# Reading a minibinder interface on a Rhodococcus MPT63-like protein

The starting design is a helical minibinder of 74 residues. Its target is an MPT63-like domain-containing protein from Rhodococcus, possibly represented here by a single domain.

Target sequence: MKRTLIPTVLVALALTAACTSTSTPETATLGGGDSPATSAPAEGGSSGGSDAPAAAGSALTIDSNGATREVTIEGYGPATPAQYGLPATGELVQVTVTIRGIEGTTQLNPLYFTARAEDGTSYQAALGAIDGQLDVGTVPAGDVIRGAVAFDVTGAPVQSIRYTDELGGQLGTWNVQ

Starting design: NDFYENEEPYMKLIKRVKKKYGKFAAKILRKQIYRKLGFKEDDYDDLEEIYEKYGDDDDEDLKQYFKELKKKLQ

Here is the predicted structure of the unmutated complex.
């Protein structure tokens, strides 16, 4: 009976973003001189979310949602289950995630990381499955946080890890090996 | 651990994840539990409605929630 629908105010945010493409496709440079020879390079694009996977252990610099951070994903391999976690159905694996804040305040959540198999299968983070799981929180500029994210691999083997923002927008992808 | 024999580890895990990682993370964990127990994804919204019906994470409400889940596994 008191099923209260809590309207998610977050939706209102999307309305404002639409208003703009803002006036600028940021242009190519100043006209002159040192402009890159090819058309506007993809660098400096709005999202650091590139579809090309980075090598395991490499850092991607990502500028999104008013914050810039450097994200590294490494250490893919078998995980040791937490004593009181949900037992895995398949193979429990993990990666180590390091986030270094550069500018602004980066939001952090283990659910922003998804494992993907080559056949398109996706695995969400297996919450509470390991000790040392990446915390929920924030990473201010100048700060660094490190933690693990586990996955219960019940199907095809993991090929890459995808990192997203809280709305599901893709920010980066790493190969696991 | 079998779910039918002892639901307390699941109850404690849900409470721990909610406390440490928030309500949304606990909802995702509940869905991971549904998948492990063999529920179909089409049913997850109904199972979440059962969870919301009991409203709290105290032990008595969670026991009723798991009692209803056990009924639906047949």
């Amino acid at each position: 009976m008191k099923r209260t629908l809590i309207p998610t105010v977050l939706v209102a945010l999307a309305l404002t973003a639409a208003c703009t493409s803002t006036s600028t496709p940021e242009t190519a440079t100043l006209g002159g001189g040192d402009s890159p020879a090819t058309s506007a390079p993809a660098e400096g694009g709005s999202s650091g979310g590139s579809d090309a996977p980075a090598a395991a252990g490499s850092a991607l610099t990502i500028d999104s949602n008013g914050a810039t951070r450097e994200v590294t994903i490494e250490g893919y391999g078998p995980a040791t289950p937490a004593q009181y976690g949900l037992p895995a159905t398949g193979e429990l694996v993990q990666v180590t995630v390091t986030i270094r804040g550069i500018e602004g305040t980066t939001q952090l959540n283990p659910l922003y990381f998804t494992a993907r198999a080559e056949d398109g299968t996706s695995y969400q983070a297996a919450l509470g499955a390991i000790d040392g799981q990446l915390d929920v929180g924030t990473v201010p500029a100048g700060d660094v946080i490190r933690g693990a994210v586990a996955f219960d691999v019940t199907g095809a083997p993991v090929q890459s890890i995808r990192y997203t923002d809280e709305l599901g927008g893709q920010l980066g992808t790493w190969n696991v090996q | 651990n079998d779910f039918y024999e002892n639901e307390e580890p699941y109850m404690k895990l849900i409470k721990r994840v909610k406390k440490k990682y928030g309500k949304f993370a606990a909802k995702i964990l509940r869905k991971q539990i549904y998948r492990k127990l063999g529920f179909k994804e089409d049913d997850y919204d109904d199972l979440e409605e059962i969870y919301e019906k009991y409203g709290d994470d105290d032990d008595e409400d969670l026991k009723q929630y798991f009692k209803e889940l056990k009924k639906k596994l047949q």

All structures and binding outcomes here are computed, not measured.

The binder rests its first two helices mostly against target loops. Binder residues Y10, L13, I33 and K36 gather around the target's L86, while F24 and I28 meet the target's L111. Binder K20 forms a salt bridge with target D135, and binder Y21 lies beside it. Each variant is made from the best design so far and compared with it.

## Around the target's L127 and L86

Variant 1. Binder L29, in helix 2, only grazes target L127. Does L29→Y compromise recognition of the target?

Result: Yes, predicted recognition is compromised, and the edit is dropped. No reliable binding arrangement emerges. The larger ring may crowd L127 or the binder's own helices.

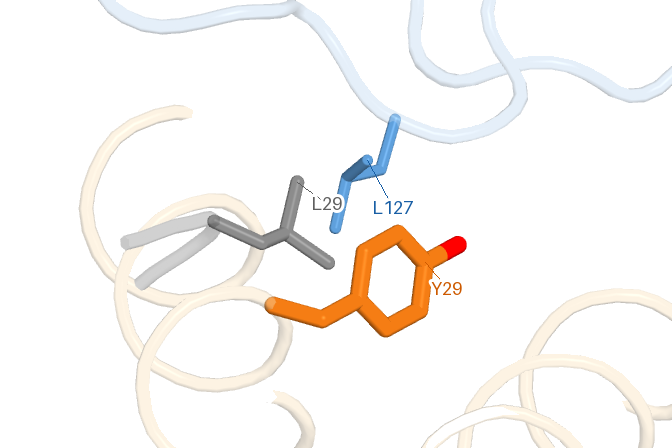
L29→Y near target L127, with the old side chain in gray, the new one in orange and target residues in blue. In every panel, a dashed line is a polar contact in that particular model; the text counts only contacts that most of the models share.

Variant 2. Binder K36, in helix 2, packs against target L86 and P87 and hydrogen-bonds to the P87 backbone. Q64, in helix 4, has no lasting target contact. Does K36→Y/Q64→M disrupt the binder's association with the target?

Result: No, modelled association is promoted, and both edits are kept. Y36 loses the hydrogen bond but still packs on L86 and P87, while M64 stays off the target. An aromatic ring plausibly suits this nonpolar patch, though neither edit is tested alone.

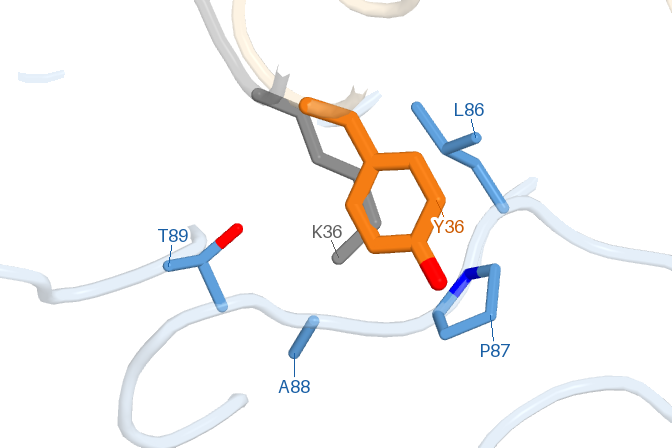
K36→Y beside target L86, P87, A88 and T89.

Variant 3. Binder I28, in helix 2, sits against target L111 and L127. D45, in helix 3, makes no consistent target contact. Is I28→L/D45→Y likely to be harmful to binding?

Result: Yes, it is predicted to be very harmful, and both edits are discarded. The binder finds no convincing placement. Leucine's different branching may fit poorly here, but Y45 could instead be disturbing the fold.

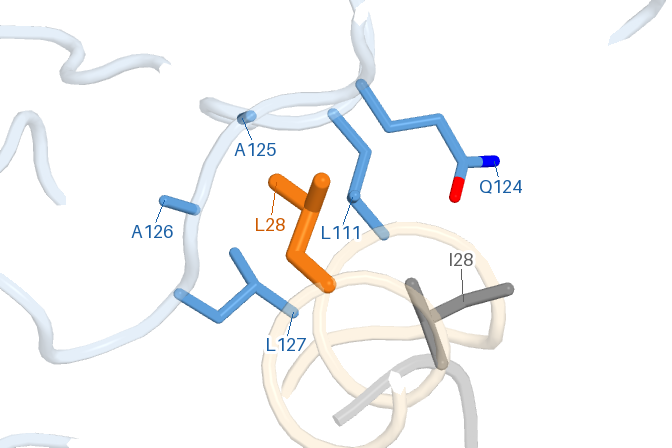
I28→L, with the variant laid onto the earlier design's pose, near target L111 and Q124 to L127.

Variant 4. Binder L13, in helix 1, lies on target G85 and L86. Q32, in helix 2, hydrogen-bonds to the backbone of target A125 and L127. Does L13→Q/Q32→H compromise recognition?

Result: Yes, predicted recognition is severely compromised, so neither edit stays. The modelled complex is uncertain. Glutamine makes a nonpolar contact polar, and histidine may not reach the same backbone groups. Either could be responsible.

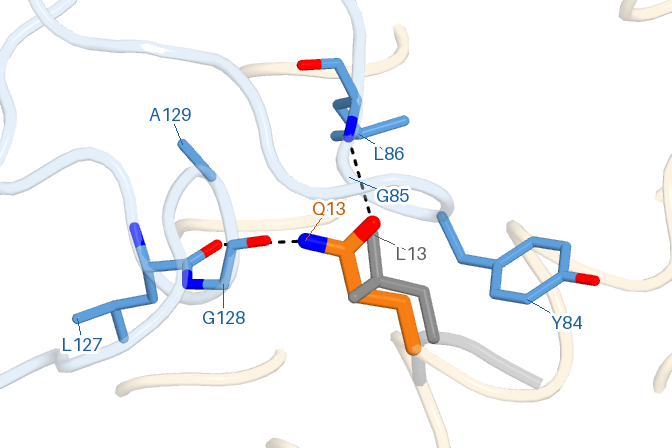
L13→Q among target Y84 to L86 and L127 to A129.

## Along helix 1

Variant 5. Binder Y21 packs against target P110, Q133, D135 and V136, and hydrogen-bonds to Q133. Does Y21→H disrupt association?

Result: Yes, modelled association is disrupted, and the edit is set aside. H21 keeps the Q133 hydrogen bond and the V136 contact but no longer packs on P110, Q133 or D135. The polar ring seems to give up packing with nothing in return.

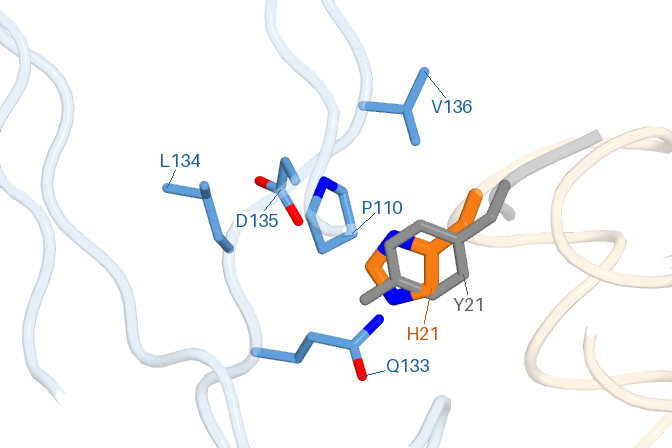
Y21→H beside target P110 and Q133 to V136.

Variant 6. Binder R16 only brushes target Y84 and G128. Is R16→L likely to harm binding?

Result: Yes, the predicted harm is large, and arginine stays. The variant has no dependable pose. Such light contacts do not explain the loss, although arginine can offer nearby backbone groups hydrogen bonds that leucine cannot.

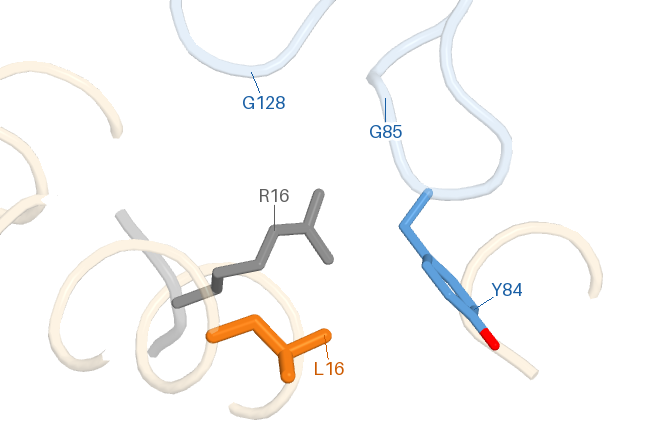
R16→L near target Y84, G85 and G128.

Variant 7. Binder Y21 still spans target P110, Q133, D135 and V136. Does Y21→T compromise recognition?

Result: No, predicted recognition improves, and T21 is carried forward. It packs on P110 and V136. Elsewhere, binder Q32 gains a hydrogen bond to target Q124, and K20 loses its salt bridge with D135. Unlike histidine, threonine keeps both nonpolar contacts, and its compact shape may let the binder settle differently. The Q133 hydrogen bond appears dispensable.

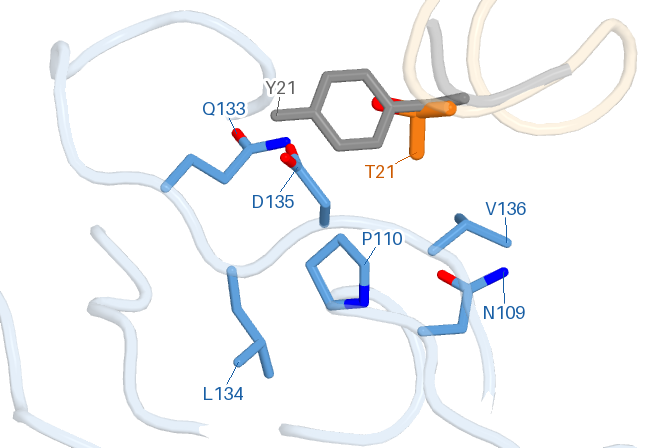
Y21→T beside target N109, P110 and Q133 to V136.

## The face of helix 2

Variant 8. Binder Y36 covers target L86 and P87. Does Y36→I disrupt association?

Result: Yes, modelled association is badly disrupted, and tyrosine remains. No trustworthy complex forms in the prediction. Lysine and tyrosine both reach this patch, so the shorter, branched isoleucine may lack the necessary length.

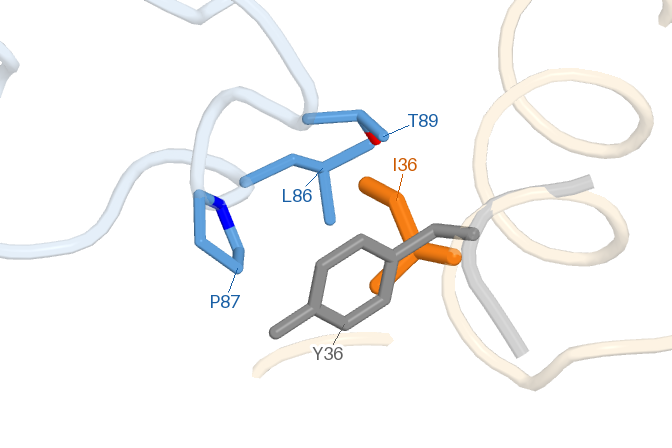
Y36→I beside target L86, P87 and T89.

Variant 9. Binder A25 makes glancing contact with target L111 and L127. Is A25→R likely to harm binding?

Result: Yes, it is predicted to be very harmful and is not kept. The binder's placement becomes uncertain. There is probably no room for a long, charged side chain by these leucines.

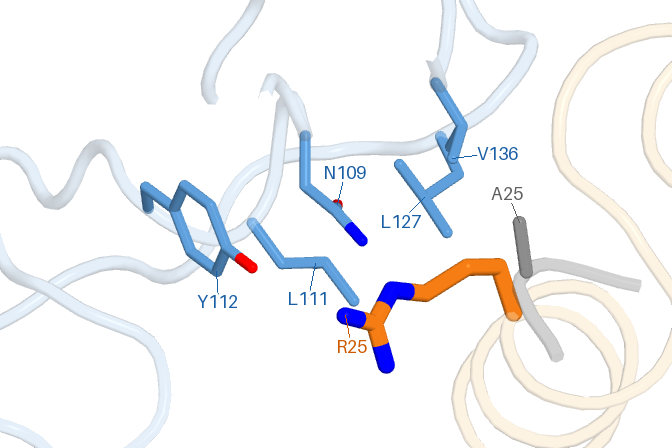
A25→R among target N109, L111, Y112, L127 and V136.

Variant 10. Binder L29 now packs on target L127, and Y36 on L86 and P87. Does L29→Y/Y36→H compromise recognition?

Result: Yes, predicted recognition suffers greatly, and the pair is dropped. No credible pose is found. L29→Y was already unfavorable alone, so the contribution of the smaller, more polar H36 is unclear.

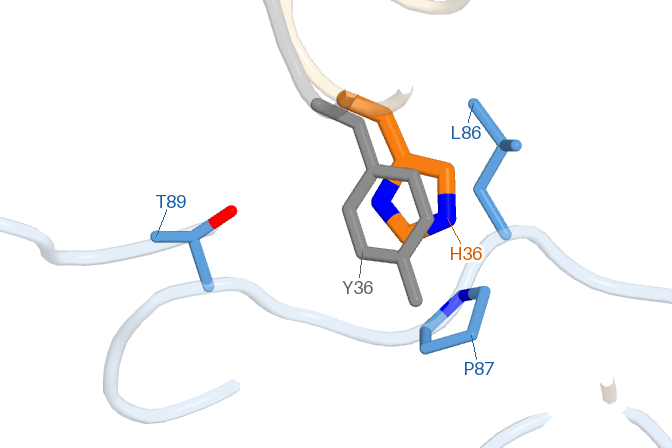
Y36→H beside target L86, P87 and T89.

Variant 11. Binder R35 has no persistent contact with the target. Does R35→K disrupt association?

Result: No, modelled association is essentially unaffected, and the best design so far keeps R35. Lysine also stays off the target and preserves the charge, which probably explains why little changes.

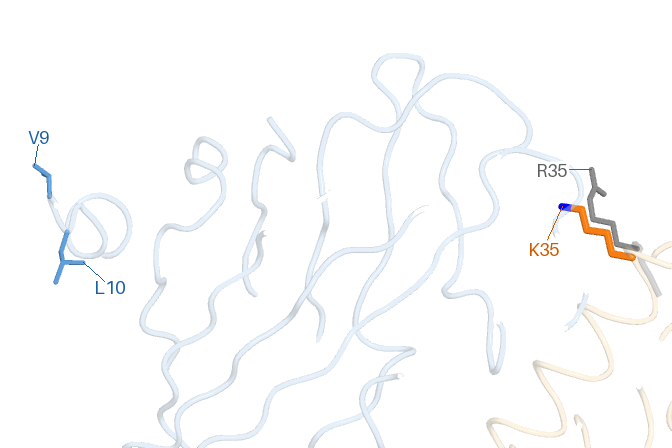
R35→K, with target V9 and L10.

Variant 12. Binder A25 lightly touches target L111 and L127, while I28 packs against both. Is A25→G/I28→V likely to harm binding?

Result: No, it is predicted to be beneficial, and both edits are kept. G25 still skims the leucines, and V28 packs on both as well as Q124. Binder K20 regains its salt bridge with D135, packs against it, and forms a backbone-to-backbone hydrogen bond with V136. Smaller residues may let the helix sit closer, but the credit cannot be divided.

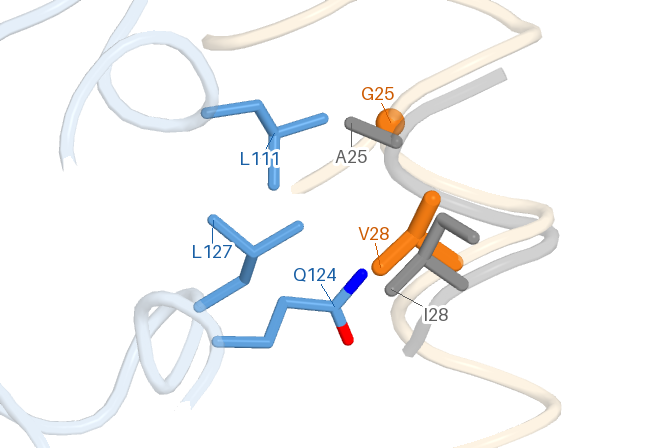
A25→G/I28→V beside target L111, Q124 and L127.

Variant 13. Binder F24 rests on target L111. Does F24→K compromise recognition?

Result: Yes, predicted recognition is sharply reduced, and phenylalanine stays. K24 leaves L111 and makes only faint contact with target E166. Losing the aromatic cover over that leucine is the likely cost.

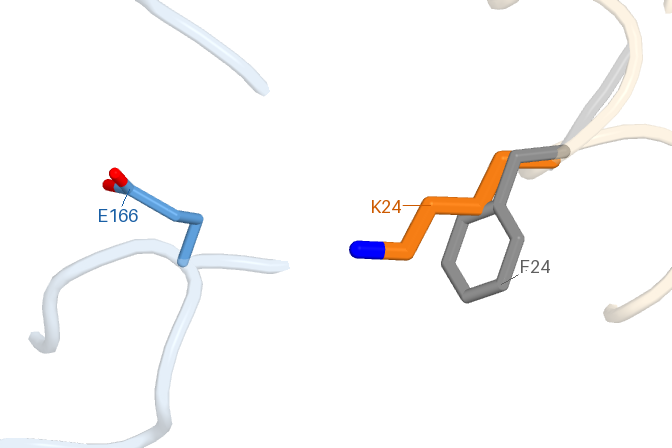
F24→K, with the old binder laid onto the new pose, near target E166.

## Helix 1 and the L111 patch

Variant 14. Binder E8, in helix 1, has no stable target contact. Does E8→K disrupt association?

Result: No, modelled association is promoted, and K8 is kept. It makes no stable contact either, and binder V28 stops packing on Q124. The contacts do not explain the gain, though a positive charge might suit this acidic target at a distance.

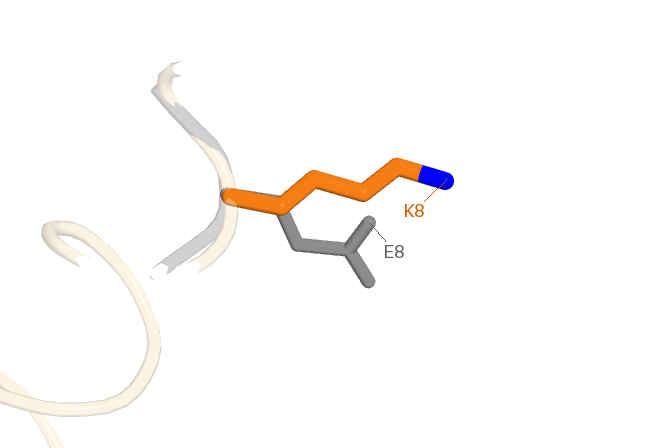
E8→K, with the old binder laid onto the new pose and no target residue close enough to draw.

Variant 15. Binder L13 packs on target G85, L86 and G128, and F24 on L111. Is L13→M/F24→K likely to harm binding?

Result: Yes, the predicted harm is large, and neither edit is adopted. M13 packs on Y84, G85 and L86, and K24 forms a salt bridge with E166. Binder R16 gains packing on G128 but loses a hydrogen bond to the Q83 backbone. F24→K alone was already very damaging, so the salt bridge seems a poor substitute for covering L111. The effect of M13 remains unresolved.

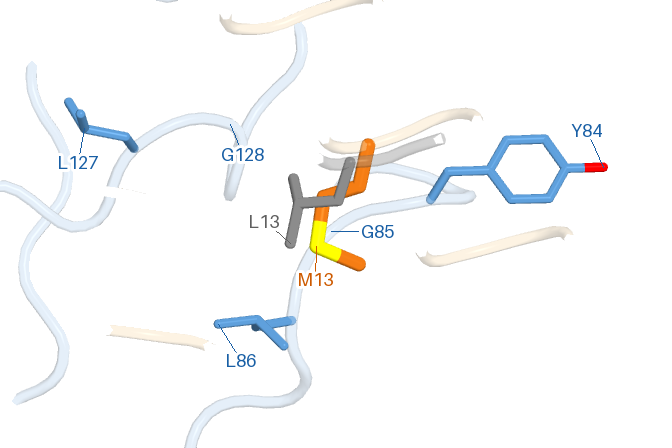
L13→M among target Y84 to L86, L127 and G128.

## The complete interface

The best design overall is variant 14, carrying E8→K/Y21→T/A25→G/I28→V/K36→Y/Q64→M. Its predicted binding is far better than the starting design's, and its interface is modelled with confidence.

Final design: NDFYENEKPYMKLIKRVKKKTGKFGAKVLRKQIYRYLGFKEDDYDDLEEIYEKYGDDDDEDLKMYFKELKKKLQ

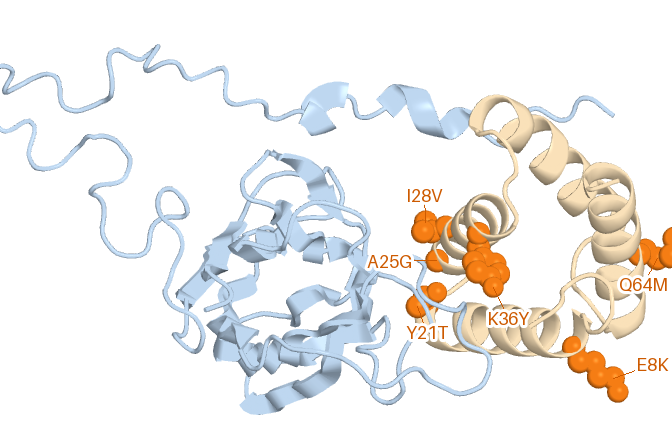
The whole final complex, with the target in pale blue, the binder in pale orange and side chains that differ from the start as orange spheres.

The predictions favor a binder that covers two nonpolar patches. On the first, binder Y10, L13, I33 and Y36 surround target L86, with Y36 extending to P87 and with P9 and K12 against neighboring Y84. Position 36 appears to need reach, which tyrosine supplies. On the second, binder F24 and V28 cover target L111, while V17 and V28 meet L127. The favored combination is an aromatic ring at 24, very little bulk at 25, a compact branched residue at 28 and leucine at 29.

Polar side chains secure the margins in the model. Binder R16 hydrogen-bonds to the backbone of target Q83 and G128, and Q32 to Q124 and the backbone of A125 and L127. K20 pairs with D135, and a small threonine at 21 rests on V136. Away from the interface, lysine is preferred to glutamate at 8.

The predictions argue against leucine at binder position 16, histidine at 21, lysine at 24, arginine at 25, tyrosine at 29 and isoleucine at 36. I28→L/D45→Y and L13→Q/Q32→H are also disfavored, though only as pairs.